A nanobody against an acidic patch on an ENL-like protein

A cysteine followed directly by two aspartates sits in a loop on the target, ENL-like isoform X1 from the frog Dendropsophus ebraccatus. That loop and a second aspartate-bearing one make an acidic site for a 126-residue nanobody. All structures and outcomes here are computed, and none has been tested at the bench.

Target: MHVLWLKAIQRVWWPLLSQVRPMWLLVATKYLLKITRRTTVEITLEVGHQAQLRKKPTSDGDTHNFTVFVRGPEQCDIEHFVEKVVFKLPDGYPKPKRVCREPPYKVEECACDDFILPIEVYFRNKEEPKKACFTYNLFLSIEGNPQVDNLRCEKLKFNNPTTEFRSKLLKAGGVISEP

Starting nanobody: QVQLVESGGGLVQAGGSLRLSCAVSGRTFNIRAMGWFRQAPGKEREFVATILVRFDITLYADSVKGRFTISRDTAKNMVFLQMNSLKIEDTALYYCAVAVRPSGRSPLSPSRYDYWGQGTQVTVSS

Folding the sequences together gives this model.
Amino acid sequence: MHVLWLKAIQRVWWPLLSQVRPMWLLVATKYLLKITRRTTVEITLEVGHQAQLRKKPTSDGDTHNFTVFVRGPEQCDIEHFVEKVVFKLPDGYPKPKRVCREPPYKVEECACDDFILPIEVYFRNKEEPKKACFTYNLFLSIEGNPQVDNLRCEKLKFNNPTTEFRSKLLKAGGVISEP
Amino acid sequence: QVQLVESGGGLVQAGGSLRLSCAVSGRTFNIRAMGWFRQAPGKEREFVATILVRFDITLYADSVKGRFTISRDTAKNMVFLQMNSLKIEDTALYYCAVAVRPSGRSPLSPSRYDYWGQGTQVTVSS
């Protein structure tokens, strides 16, 4: 009785069970990996600028120098998870789309007025999100001060990152946070 | 929006003087630059002078430095161009312009400016 049952299971059921389609196994594996990746990684970007009134305007009439940048906090290396940073300058600049693929992620230019600067930070991530977008207010003066130094901290939260991307975030100085 | 009306153009002998005025009306709260441009027949519109309002900085084209003076009356939202020692090559249609939007573009470029007057003719005779 037991031997016949075992033989029937091995001859009929085992071949069917063993032929789970590779696509279903891949889908199940992805789902299980997502369940077991119950982590949130938090990382900080620093987005900022410096501006200085020039002693003499440029030949184009620009009155200030500025540097705008994206960086990690002290002791952090964001290159581990950042593919590139894109600074979208106004149309009056030559090549207004400025791409930095490696640190320092910065633009040094001249200006004669404040403007709004869209900044895109692209991640070394195979899943969503692929980038973060910021709208940065680039102002040249506060209260008539000829020099400006401004810093904005942007906290990024990555829910359930892939094992590969989580490793990059942690190498860059990301921290695991509790939901 | 913003409206600009120039006045003070006319015919003048070389070496003479004119004073252009521009009355600025409408939504004037966010004016960032006020300038003068000119266009001679067959030529592109060229920069003459501007005031960067936030910084109170005046800029001049090299061709007019020392001869022209830009000024403004902040209470009346007026801008002026005093033109001295006029030359035949100063003959042009003179435009008042204002910039109201934030932009990093050069103040010497016509594309920086959002609103334009109709222009006032300056003719310098020998």

Numbering runs sequentially along each chain, without an antibody scheme. The nanobody reaches the site through R32 in CDR1, positions 54 to 59 in CDR2, and CDR3. Each mutant is compared with the baseline, the best design so far. Replacements are always in the nanobody, and the residues they contact are the target's.

The first mutant is G104→T/L108→W, in CDR3. The backbone of G104 hydrogen-bonds to Y93, and L108 lies against D60 and G61. Computed binding goes down sharply, and no reliable complex emerges. Both replacements add bulk, so either could be crowding the interface.

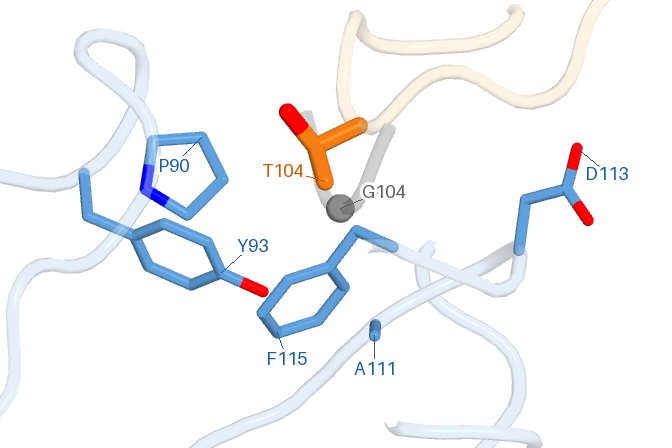
G104→T near target Y93, D113 and F115, with the old side chain gray, the new one orange and target residues blue. Dashes in these pictures mark polar contacts in a single prediction; only those that persist from model to model count as bonds in the text.

In R54→W/R105→Y, CDR2 gives up an arginine that forms a salt bridge with D114 and a hydrogen bond to the S141 backbone, and CDR3 gives up one resting on G92. This mutant is predicted to bind far more weakly, with no dependable placement. Removing two positive charges may be costly at an acidic site, though their effects cannot be separated here.

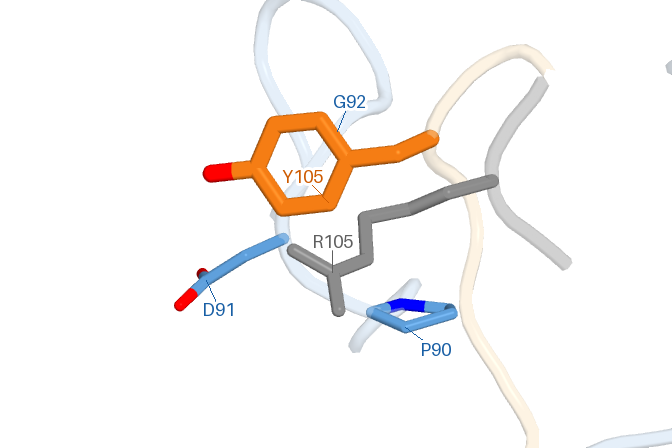
R105→Y beside target P90, D91 and G92.

R54→F changes only the arginine that reaches D114 and S141. Computed binding drops steeply, and the model cannot settle on a complex. Phenylalanine offers neither a charge nor a side-chain hydrogen bond, which probably explains the loss.

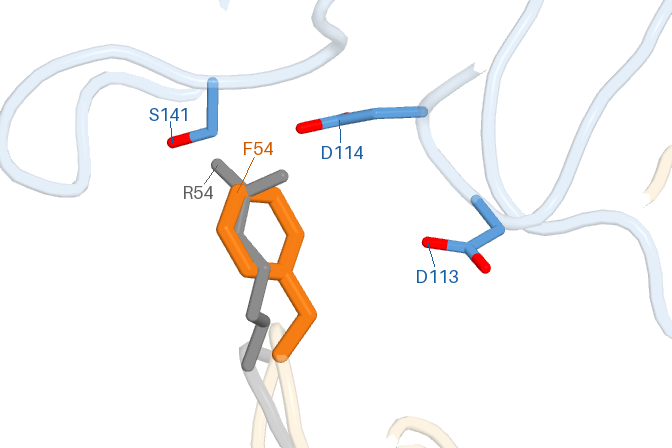
R54→F with target D113, D114 and S141.

L108→S replaces the leucine lying over D60 and G61. The mutant is predicted to bind more weakly, and its position is uncertain. Serine is probably too small to cover this stretch of loop.

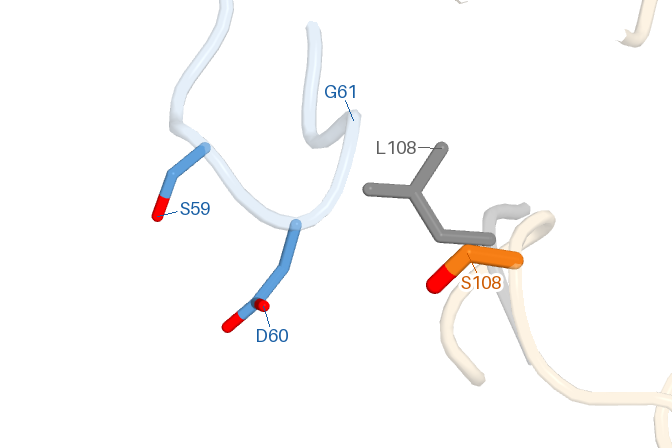
L108→S beside target S59, D60 and G61.

R54→S/P102→S changes the partner of D114 together with a CDR3 proline that only grazes D113, D114 and F115. Computed binding goes down, without a trustworthy structure. The missing arginine is a likely cause, though losing proline could also loosen CDR3.

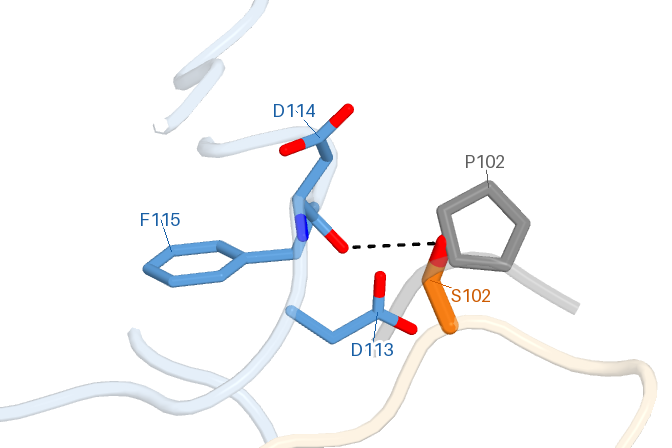
P102→S near target D113, D114 and F115.

S103→H alters a CDR3 residue whose backbone hydrogen-bonds to that of D114. Computed binding goes up, and this mutant becomes the baseline. The histidine only brushes P90, G92, D114 and F115, so its contacts do not explain the gain.

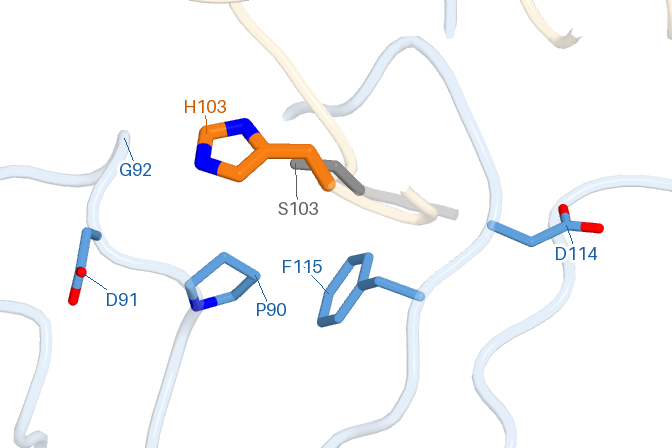
S103→H among target P90, G92, D114 and F115.

H103→L/L108→Y replaces that lightly touching histidine and the leucine over D60 and G61. The mutant is predicted to bind more tightly, and both replacements carry forward. L103 presses against C112 and D113, with a backbone hydrogen bond to D113, while Y108 spans S59, D60 and G61. Elsewhere, L59 gains contact with T63 and R105 hydrogen-bonds to the G92 backbone, although R32 stops packing on D113 and R112 loses its salt bridge there. Fuller coverage of both acidic loops plausibly helps, but neither replacement can take the credit alone.

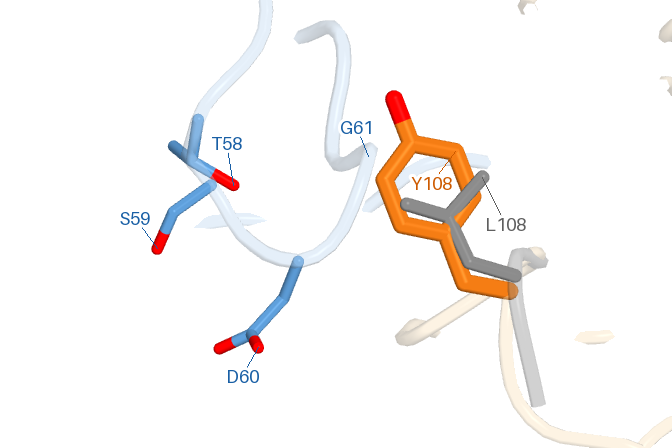
L108→Y alongside target T58, S59, D60 and G61.

R105→Y now comes by itself. In this baseline, R105 forms salt bridges with D60 and D62, lies against G92 and Y93, and hydrogen-bonds to the G92 backbone. Computed binding is about unchanged, so arginine stays. Tyrosine keeps the hydrogen bond and covers P90, G92 and Y93, while P102 picks up D114 and P107 picks up D62. This packing may make up for the lost salt bridges.

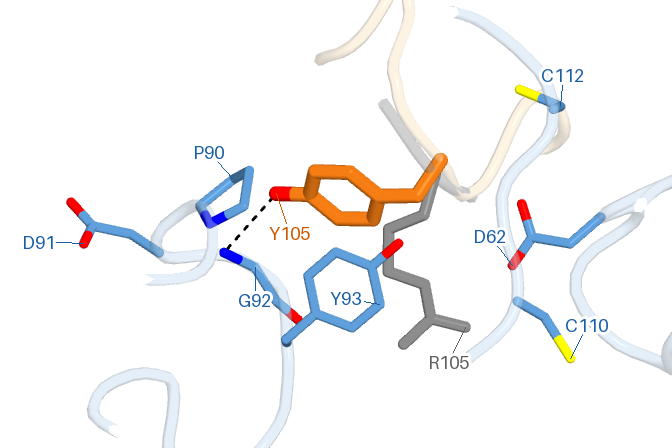
R105→Y with target D62, P90, G92 and Y93.

R105→D reverses the charge of the residue paired with D60 and D62. Predicted binding is much weaker, and no convincing complex forms. Since neutral tyrosine is tolerated, repulsion from the target's aspartates, perhaps with poorer packing, is a likelier cause than the loss of positive charge alone.

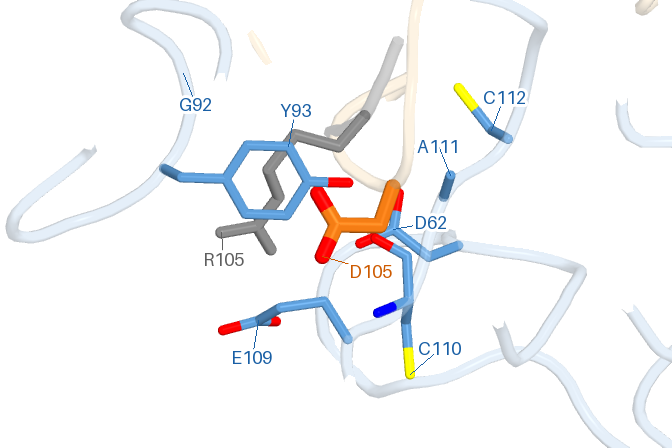
R105→D laid onto the earlier design's pose, near target D62, G92 and Y93.

R54→S/R105→G removes the arginines that pair with D114 and with D60 and D62. Computed binding goes down a long way, leaving the placement unresolved. This fits the other losses at position 54, and glycine also leaves no side chain to cover G92 and Y93.

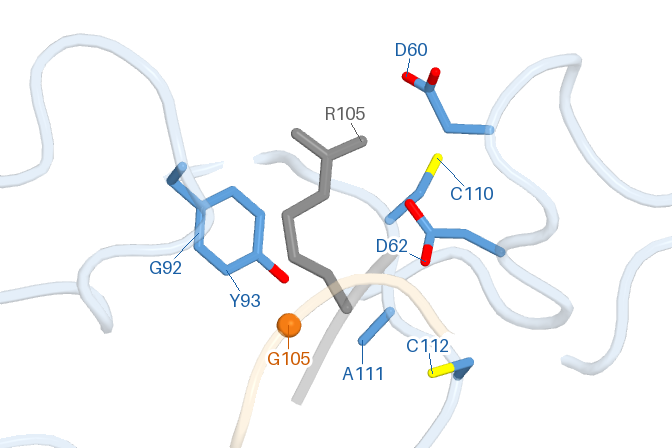
R105→G laid onto the earlier design's pose, near target D60, D62, G92 and Y93.

I57→E/R105→L changes a CDR2 isoleucine resting on T63 and the arginine bridging to D60 and D62. The mutant is predicted to bind far more weakly and has no reliable pose. Trading a hydrophobic contact for a negative charge beside an acidic loop may be responsible, but the leucine's share is unknown.

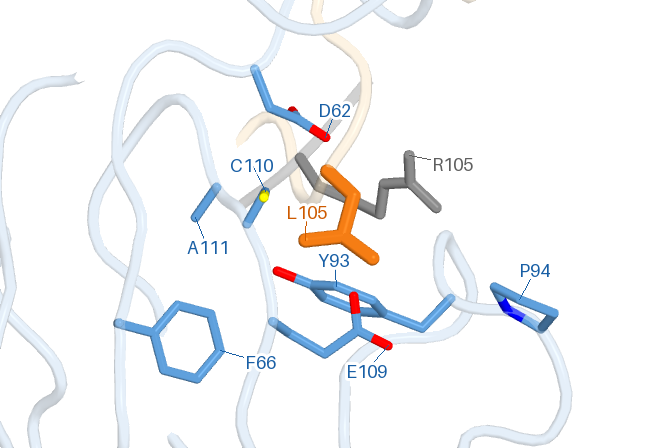
R105→L laid onto the earlier design's pose, near target D62, Y93 and C110.

L59→V/R101→W shortens a CDR2 leucine that contacts P57, G61 and T63, and replaces a CDR3 arginine that just reaches D113. Computed binding goes down. V59 merely skims G61, W101 is as marginal as the arginine, and R105 loses its hydrogen bond to G92. The shorter reach at position 59 is the most visible explanation, though it is not isolated.

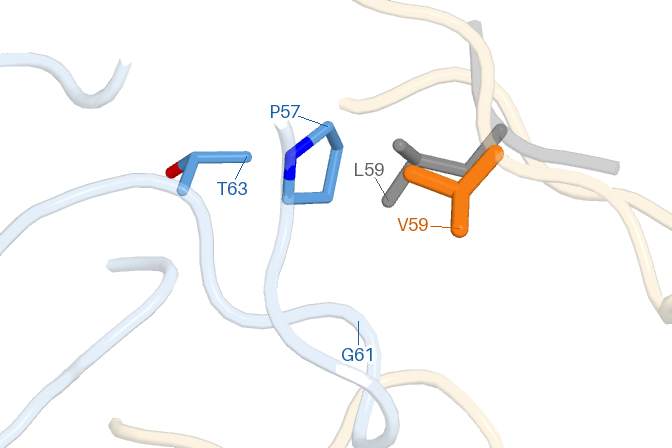
L59→V facing target P57, G61 and T63.

G104→A/P107→K acts on two CDR3 residues. G104 now makes backbone-to-backbone hydrogen bonds with C112, D113 and D114, and P107 sits against G61 and C112. Computed binding falls sharply. K107 forms a salt bridge with D62, hydrogen-bonds to the D60 backbone and touches C112, and CDR2 gains some packing. However, A104 leans on Y93 without the glycine's hydrogen bonds, R32 loses a salt bridge with D114, and R54 and F55 let go of S141. The backbone pairing may need glycine, and the loop may need proline's stiffness. An extra salt bridge does not guarantee a better prediction.

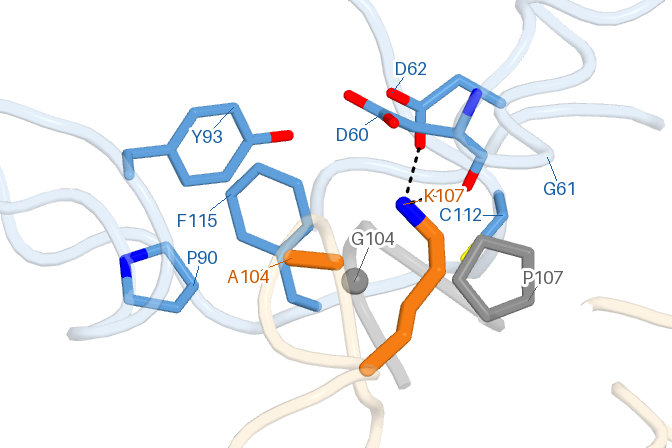
G104→A/P107→K among target D60, D62, Y93 and C112.

P107→S/Y108→D replaces the proline against G61 and C112 and the tyrosine over S59, D60 and G61. Much weaker binding is predicted, with no credible complex. The pair removes packing surface and brings a negative charge toward D60, and either could hurt.

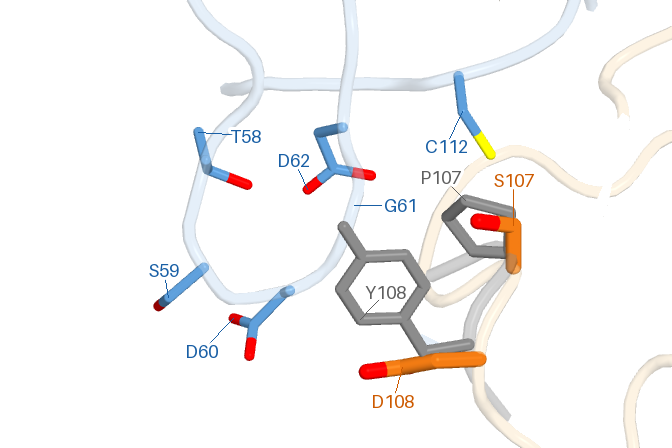
P107→S/Y108→D near target S59, D60, G61 and C112.

F55→T/R101→K changes a CDR2 phenylalanine lying against H64, L140 and S141, along with the arginine at the fringe of D113. The mutant is predicted to bind more tightly and becomes the baseline. T55 only grazes H64 and S141, and K101 makes no lasting contact. L52 now meets C112, while R32 loses its salt bridge with D114 and R54 its hydrogen bond to S141. A smaller residue at 55 may let CDR2 settle differently, but the contacts do not clearly account for the gain.

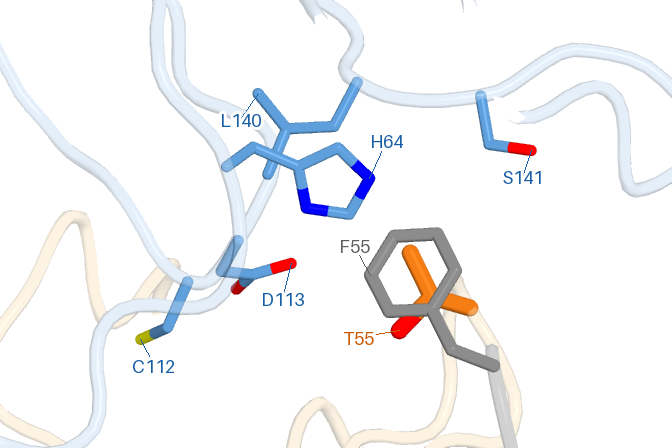
F55→T near target H64, L140 and S141.

R105→P/S106→G replaces the arginine contacting D60, D62, G92 and Y93, and a serine whose backbone hydrogen-bonds to D62. Computed binding holds about level, so the baseline stays. P105 still lies against G92 and Y93, and G106 keeps the backbone bond. As with tyrosine, packing at 105 seems able to serve without the salt bridges.

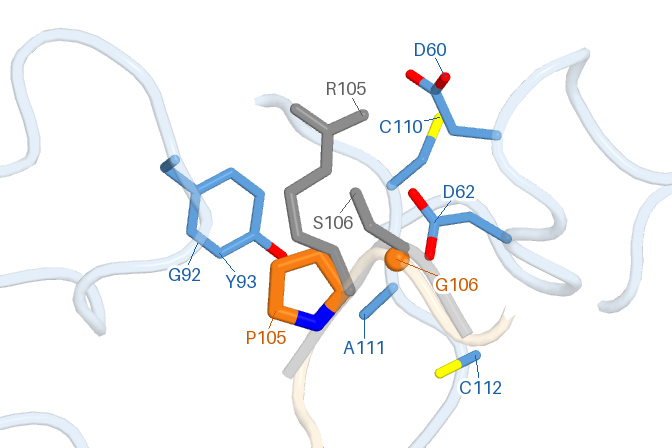
R105→P/S106→G with target D60, D62, G92 and Y93.

The best design overall carries F55→T/R101→K/S103→L/L108→Y. It is predicted to bind far more tightly than the starting nanobody, with a confidently modelled interface.

Final nanobody: QVQLVESGGGLVQAGGSLRLSCAVSGRTFNIRAMGWFRQAPGKEREFVATILVRTDITLYADSVKGRFTISRDTAKNMVFLQMNSLKIEDTALYYCAVAVKPLGRSPYSPSRYDYWGQGTQVTVSS

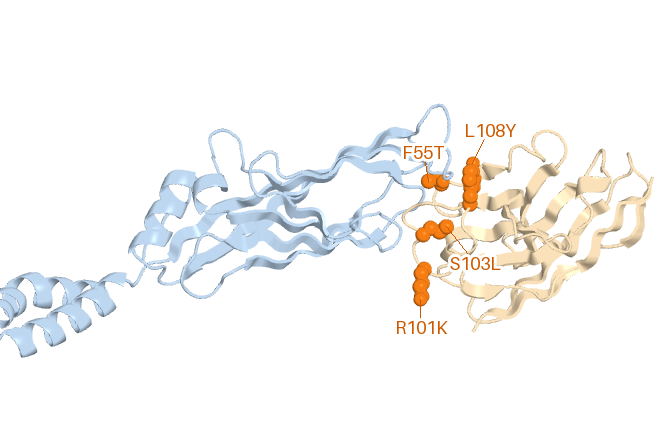
The final complex, with the target pale blue, the nanobody pale orange and side chains that differ from the start as orange spheres.

The predictions favor a binder that engages both acidic loops. At the target's C112 to D114 loop, they favor arginine at nanobody position 54 paired with D114, supported by R32 at D113. Leucine at 103 covers C112 and D113, and glycine at 104 pairs with their backbone. At the target's P57 to T63 stretch, they favor hydrophobic residues with enough reach at 57 and 59, proline at 107, and tyrosine or leucine at 108. Position 105 appears to need packing against G92 and Y93, which arginine, tyrosine and proline all supply, while 55 needs no aromatic ring.

The predictions argue against replacing R54, shrinking 108 to serine, or putting aspartate at 105. On the weaker evidence of paired replacements, they also disfavor acidic residues at 57 and 108, a shorter side chain at 59, any side chain at 104, and giving up the proline at 107.